The target was a bacterial BFN domain-containing protein.

Target sequence: MRVEMQIATITLDPDSKTPILVLKSIIGDRTLPIWVGLPEAASIISALQDVTFERPMTHDLFCTFIDQVKKELTRIEVCDLKGNTFYARIFFKDENTEFSLDARPSDAIALAVRLKARIYAAEHVLNMSETEVKTPEGEIEDDSEEGKKWAEYLAGLSPDDFGKYKV

Starting minibinder sequence: QESRKQAYRAFLLIFAALQFSEENGGIKVRVTIDFDNEENTMDIYVYIRDGDDPDDKWYYYHERFPMN

This is the structural model for those sequences.
Amino acid sequence: MRVEMQIATITLDPDSKTPILVLKSIIGDRTLPIWVGLPEAASIISALQDVTFERPMTHDLFCTFIDQVKKELTRIEVCDLKGNTFYARIFFKDENTEFSLDARPSDAIALAVRLKARIYAAEHVLNMSETEVKTPEGEIEDDSEEGKKWAEYLAGLSPDDFGKYKV
Amino acid sequence: QESRKQAYRAFLLIFAALQFSEENGGIKVRVTIDFDNEENTMDIYVYIRDGDDPDDKWYYYHERFPMN
């Protein structure tokens, strides 16, 4: 049995330097946290925001290859958890042929987002690995002078001011 | 080109916050990106804490972006 999932949250913790991607079921509140690398997280975020770079990223190149060989990526599935390692499969088809490839969940998800394919998780994987993603512990204070300085700095950033980004 | 400007803004927030934390080792920063697939939005929260006292208050900046 498989459950349809969507990307719910990405948490970037500079101390651990290991992003966590959280999938959430379309129906219900089932969650699946997946540790991903920072480059893979950036690839997923770029796809969700339709950001293109001057040179194609690896996932962009692979999507181009899929198109060139006339295959359809139909879905991906996070299908197993063995030890601390998640396994995923990417499903493809053409006319009457279907096949799948083993992949890291981060790569499978990066492709699924680009190609608008559905994301699934196996029921047993969800049963083994549910957790909550929480805001930072402790009190939140948003009117201190130091907090206001950081908010002003961040609010003042502009894509136009950097001039380095390509369309 | 509105969506492209917004996407670059999101990347700027994420990477500037991470760089700020690297350059200011006494300051702790966490970035949380929440995706609302019903509203088709991405919310970025940048949480900042003075690193000298781990029980101290967190400050945050929040900005919402559309998703494509």
């Amino acid at each position: 049995m498989r459950v349809e999932m969507q990307i719910a949250t990405i948490t970037l913790d500079p101390d651990s330097k290991t992003p966590i991607l959280v999938l959430k079921s379309i129906i219900g509140d089932r969650t699946l946290p997946i540790w991903v690398g920072l480059p893979e997280a950036a690839s997923i975020i770029s796809a969700l925001q339709d950001v293109t770079f001057e040179r194609p990223m690896t996932h962009d190149l692979f999507c181009t290859f899929i198109d060139q060989v006339k295959k359809e990526l139909t879905r991906i599935e996070v299908c197993d958890l063995k030890g601390n390692t998640f396994y995923a499969r990417i499903f493809f088809k053409d006319e009457n042929t279907e096949f799948s490839l083993d992949a890291r969940p981060s790569d499978a998800i990066a492709l699924a987002v680009r190609l608008k394919a559905r994301i699934y998780a196996a029921e047993h994987v969800l049963n083994m690995s549910e957790t909550e993603v929480k805001t930072p512990e402790g009190e939140i204070e948003d009117d201190s002078e130091e907090g206001k300085k950081w908010a002003e700095y961040l609010a003042g950033l502009s894509p136009d001011d950097f001039g380095k980004y390509k369309v | 080109q509105e969506s492209r400007k917004q996407a670059y803004r999101a990347f700027l927030l994420i990477f500037a916050a991470l760089q700020f934390s690297e350059e200011n080792g006494g300051i702790k920063v966490r970035v949380t990106i929440d995706f609302d697939n019903e509203e088709n939005t991405m919310d970025i929260y940048v949480y900042i804490r003075d690193g000298d006292d781990p029980d101290d208050k967190w400050y945050y900046y929040h900005e919402r972006f559309p998703m494509n």

All structures and binding effects described here were computed, and none was measured.

The first step, R9V+R30L in the binder, was a predicted loss for binding against the starting design, which remained the reference (the best design so far). On the binder's helix, R9 had hydrogen-bonded to the backbone of target L154, A155 and L157, whereas valine made no lasting contact. On the first strand, R30 had formed a salt bridge with target D13; leucine only rested against D13, P14, T135 and P136. Losing either set of polar interactions could have been the cost.

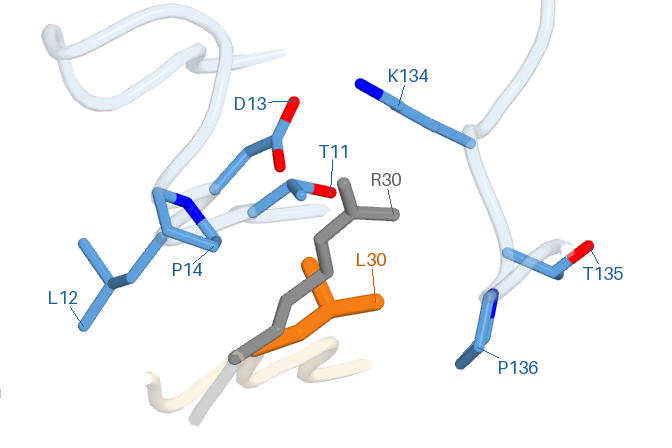
R30L near target T11, D13, P14, T135 and P136, with the old side chain gray, the new one orange and target residues blue. In every panel, a dashed line is a polar contact in that particular model; the discussion ignores those that don't recur across predictions.

In step two, S21L+N68F was compared with the reference, and the computed outcome was negative for binding. Helix residue S21 had only grazed target P14, while leucine reached target W150. At the binder's C-terminus, phenylalanine exchanged a hydrogen bond to the target Q49 backbone for backbone pairing with L48, and lay against Q49 and D50. These seemingly useful contacts did not explain the loss.

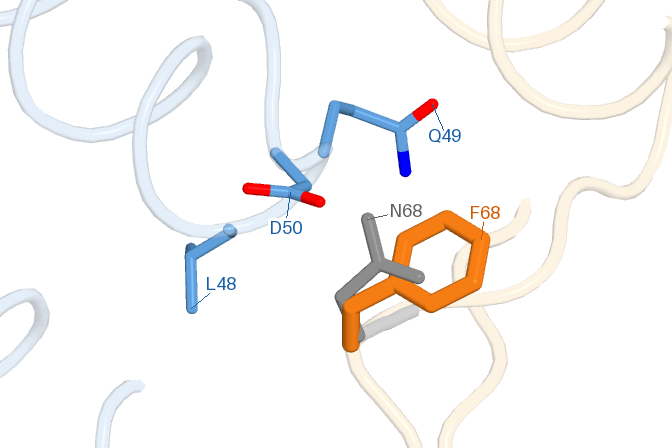
N68F beside target L48, Q49 and D50.

The modeled complex in step three suggested that A16L+K57D+N68Y loosened binding greatly. Binder loop residue K57 had touched target E139 and formed a salt bridge with E141. Aspartate did neither, and neighboring W58 lost its backbone pairing with E139, so repulsion between acidic groups was a plausible contributor. Leucine at helix position 16 found no stable partner, and Y68 made the same contacts as F68 had.

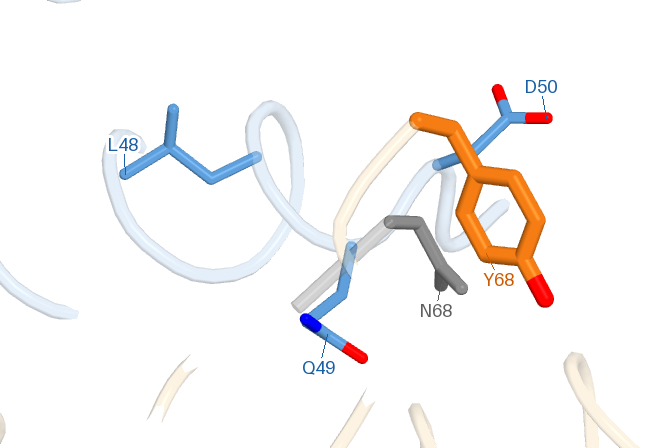
N68Y beside target L48, Q49 and D50.

For Y8E+T32F, in step four, binding was expected to be stronger, and this variant became the reference. On the first strand, T32 had only brushed the target; phenylalanine lay across target T9, T11 and the K134 to P136 loop. On the helix, glutamate gave up Y8's contacts with target V51 and P159. A broad ring bridging two target segments seemed the likelier source of the gain, although neither change was tested alone.

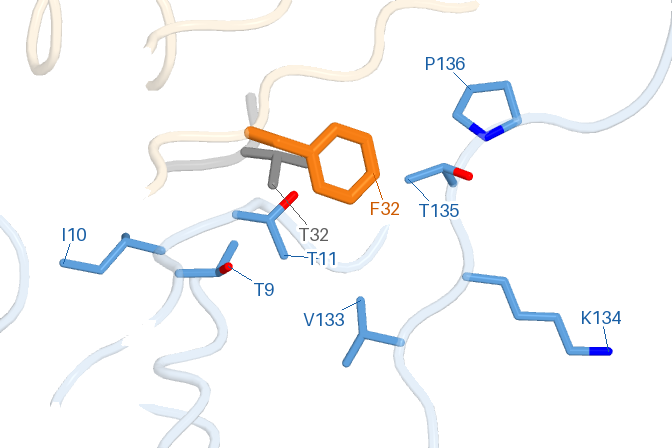
T32F among target T9, T11, K134, T135 and P136.

Step five, Q19R+E39Q, was predicted to lower affinity. Helix residue Q19 had rested on target F162, a contact that the longer, charged arginine did not keep. Binder loop position 39 had no persistent target contact before or after, so suspicion fell mainly on position 19.

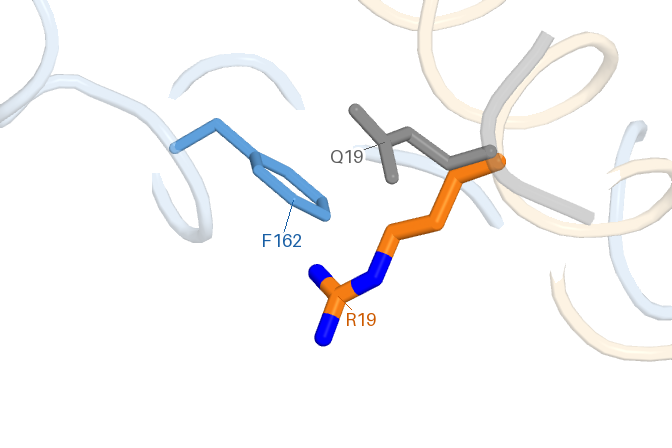
Q19R near target F162.

In step six, F11I+Y59I was a computed gain for binding, and both changes were carried forward. On the helix, I11 kept the contacts with target A42 and I45 but not S46. On the third strand, Y59 had touched target E146, and isoleucine reached W150 as well. Compact nonpolar side chains may have fitted these helical target surfaces better than rings, though the separate contributions were unknown.

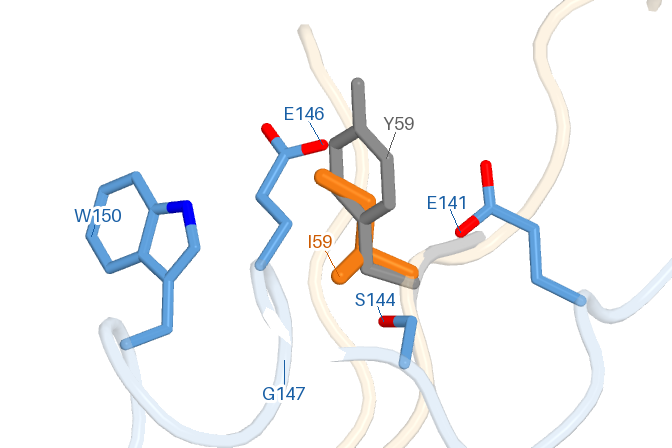
Y59I near target E146, G147 and W150.

Step seven set I11D+Y60R against this new reference, with a negative result for predicted binding. Aspartate lost I11's contacts with target A42 and I45, a nonpolar patch offering nothing to a carboxylate. On the third strand, R60 stayed against target I140 and formed a salt bridge with D142, but lacked Y60's contact with D143 and backbone pairing with S144. The new ion pair apparently could not offset the losses.

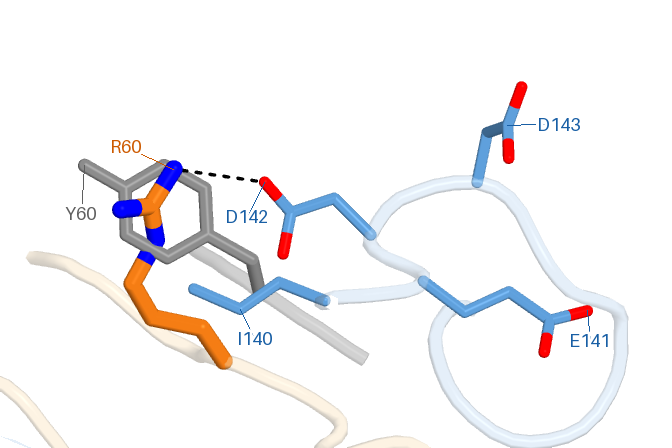
Y60R beside target I140, E141, D142 and D143.

Modeling in step eight indicated that Q1M+F20E loosened binding. Helix residue F20 had nestled among target W150, Y153 and L154. Glutamate kept the first two and hydrogen-bonded to Y153, but lost L154; placing a charge in this hydrophobic cluster probably cost more than the bond returned. Binder position 1 engaged the target in neither form.

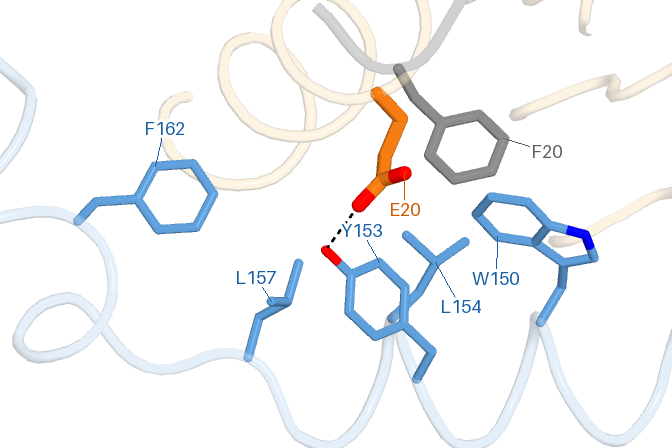
F20E among target W150, Y153 and L154.

For K5R+F15L+E39Q, in step nine, binding was expected to be about on par with the reference, which was retained. On the helix, leucine kept F15's contact with target L38 but not F162, while binder positions 5 and 39 held no lasting contacts either way. Position 15 therefore seemed not to need a ring.

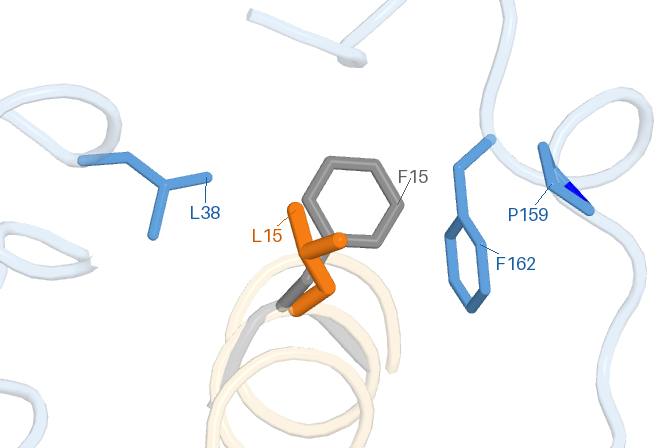
F15L near target L38, P159 and F162.

Step ten, A10I+L18R+T41A, was predicted to lower affinity sharply. Helix residue L18 had touched target L12 and K17; arginine exchanged L12 for L38 and stayed beside the like-charged K17. Binder I10 reached target I45 and Q49, where alanine had only skimmed I45, but neighboring I11 lost I45. Either charge repulsion or crowding could have contributed. Position 41, on the binder's second strand, had no stable target contact in either form.

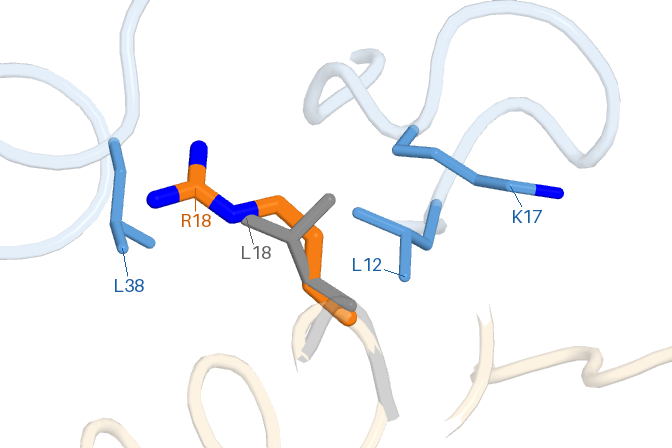
L18R among target L12, K17 and L38.

In step eleven, L18K+F35T was a large predicted loss for binding. On the first strand, F35 had sat among target I7, I10 and L48. Threonine kept the backbone pairing with target A8 and added a hydrogen bond to the I7 backbone, but gave up that hydrophobic packing. Binder K18 meanwhile put a charge beside target L12 and L38. Both changes plausibly hurt by presenting polar groups to nonpolar surfaces.

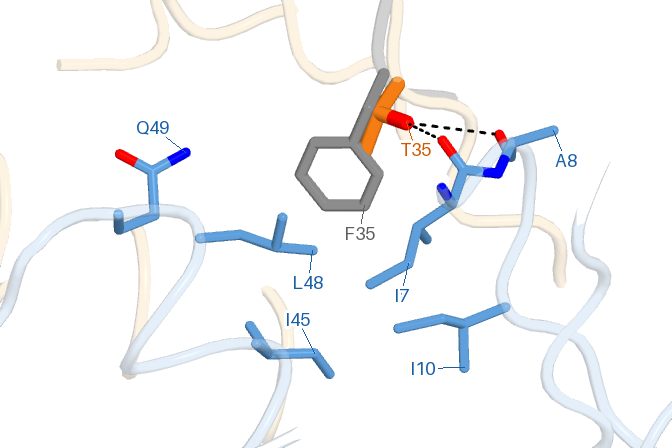
F35T among target I7, A8, I10 and L48.

When I11V+L13F was compared with the reference in step twelve, the computed outcome was strongly negative. The shorter V11 lost target A42 and I45 and touched F53 instead. The bulkier F13 kept target L154 and A155 but lost A151. Both helix positions stayed hydrophobic, which suggested that side-chain shape mattered too.

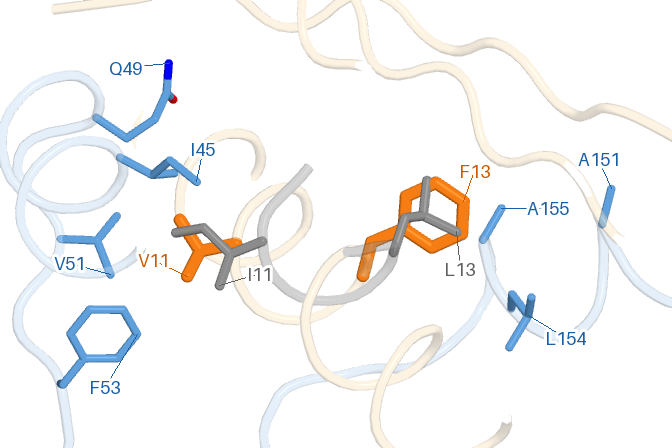
I11V and L13F with target I45, F53, A151, L154 and A155.

The model in step thirteen suggested that F15L+F20I+N40K tightened binding, and this variant became the reference. Binder L15 touched target F162 and Y165, where F15 had touched L38 and F162. Binder I20 kept target W150 but released Y153 and L154, and position 40 on the second strand had no regular partner either way. The contacts did not clearly explain the gain. F15L had belonged to a neutral variant in step nine, so the other changes or the combination may have mattered.

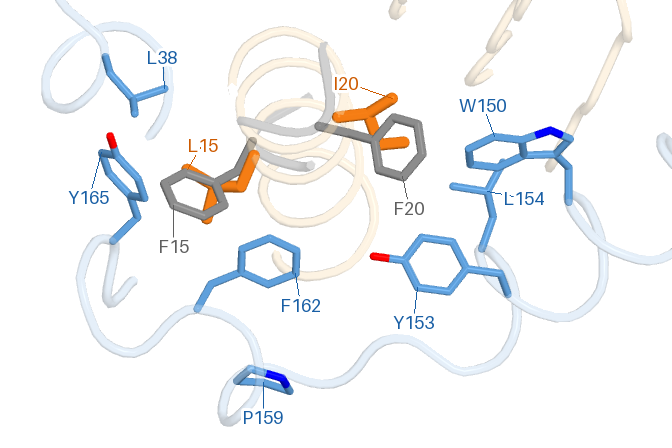
F15L and F20I with target L38, W150, Y153, L154, F162 and Y165.

For D34N+D56P, in step fourteen, binding was expected to be weaker than the reference's. On the first strand, asparagine preserved D34's hydrogen bond to target T9, and binder loop position 56 held no contact before or after. Elsewhere, some packing vanished, including binder V31 against target L12. Proline may have strained the loop, but the local contacts offered no explanation.

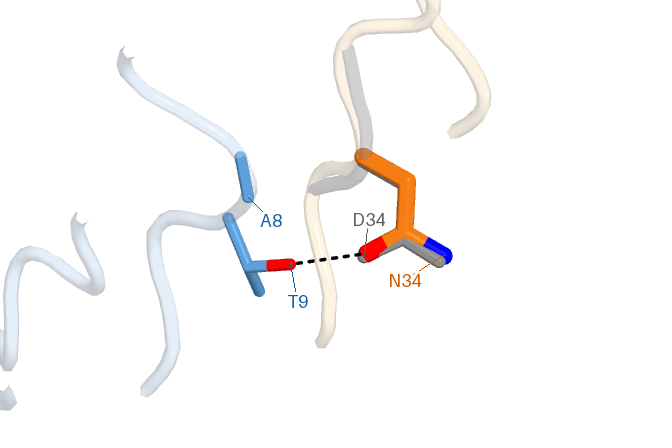
D34N beside target A8 and T9.

Step fifteen, L12T+E39Q, was predicted to roughly preserve affinity and was not carried forward. On the binder's helix, L12 had lain against target L157, S158, P159 and F162. Threonine kept all but P159, which binder E8 picked up. This target loop appeared to tolerate a smaller, more polar neighbor.

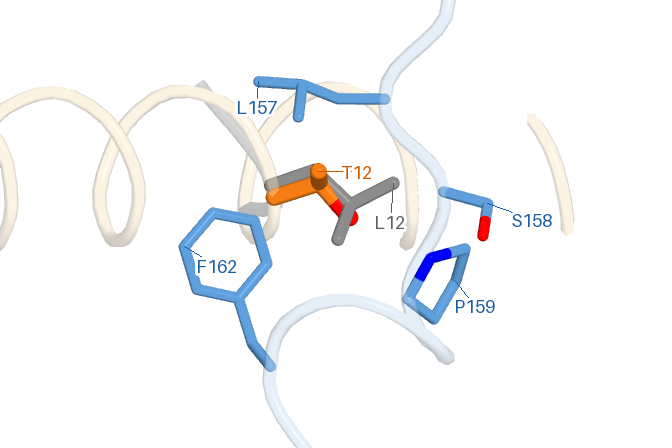
L12T near target L157, S158, P159 and F162.

In step sixteen, V31H+I33P was a large computed loss for binding. Binder V31 had touched target L12 and made a backbone hydrogen bond to T11, while binder I33 had paired with the backbone of target I10. The variant could not be placed reliably on the target, so its contacts were unknown. Proline lacks an amide hydrogen and probably disrupted strand pairing, although histidine could also have contributed.

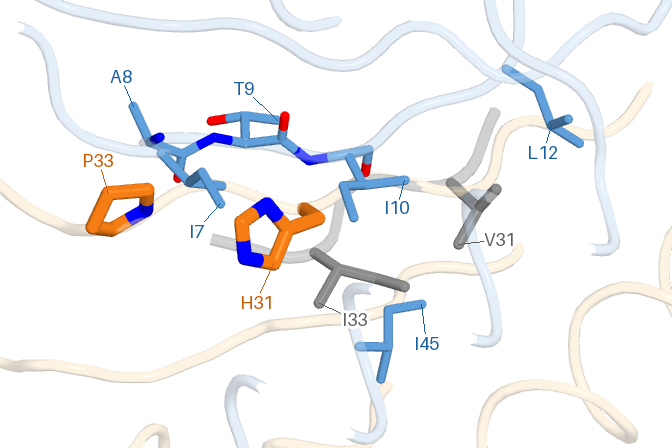
V31H and I33P laid onto the earlier design's pose, near target T9, I10 and L12.

Step seventeen compared Q19R+E39Q+T41A with the reference, and the computed outcome was strongly negative for binding. Arginine again lost Q19's contact with target F162, and binder S3 and R4 lost their hold on target Q49, V51 and F53. Binder positions 39 and 41 still had no stable target contacts. E39Q had also appeared in neutral variants, making it a weaker suspect. T41A had appeared only in large losses and might have disturbed the binder's own fold, but it was never isolated.

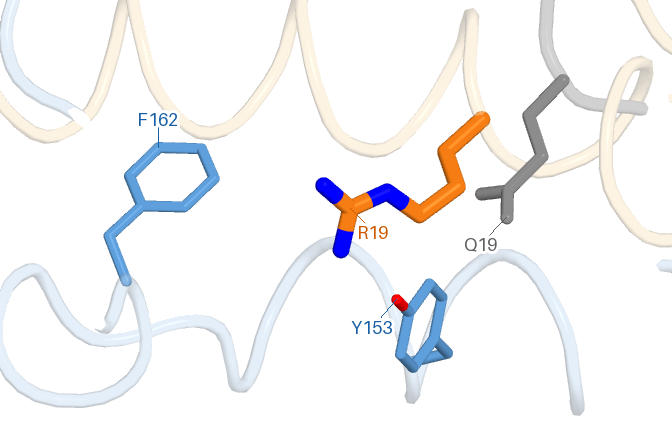
Q19R near target Y153 and F162.

The best design overall came from step thirteen. It carried Y8E+F11I+F15L+F20I+T32F+N40K+Y59I, had a confidently modeled interface, and was predicted to bind far better than the starting design.

Final sequence: QESRKQAERAILLILAALQISEENGGIKVRVFIDFDNEEKTMDIYVYIRDGDDPDDKWIYYHERFPMN

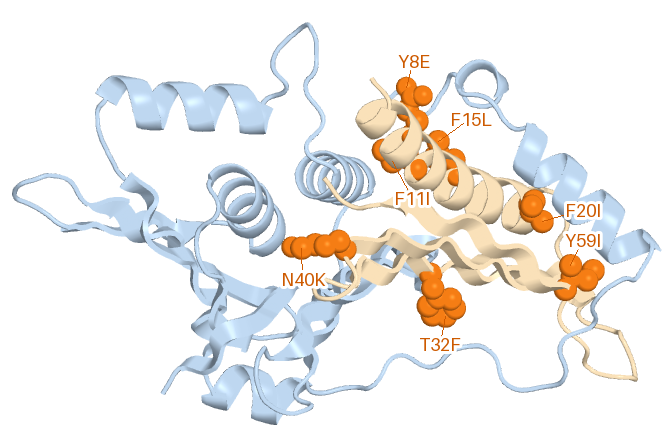
The whole final complex, with the target pale blue, the binder pale orange and side chains that differ from the start as orange spheres.

Overall, the predictions favored a binder whose first strand paired with target A8 to T11 through the backbone of V31, I33 and F35. Aromatic side chains suited this strand, with F32 spanning target T11 and the K134 to P136 loop, and F35 lying among target I7, I10 and L48. Binder W58 supplied further backbone pairing with target E139 and E141, beside a positively charged K57.

On the helix, the predictions favored medium-sized aliphatic side chains: I11 by target A42, L13 by target L154, L15 by target F162 and Y165, and L18 by target L12. Uncharged Q19 also rested on F162, while binder I20 and third-strand I59 both met target W150. Binder positions 12 and 39 appeared more forgiving.

The disfavored variants put charges at binder positions 11, 18, 19 or 20, reversed the charge at 57, replaced both R9 and R30, shrank 11 while enlarging 13, or placed a ring at 68, threonine at 35, alanine at 41 or proline at 33 or 56. Because changes always came in groups, these preferences remained inferences from predicted outcomes.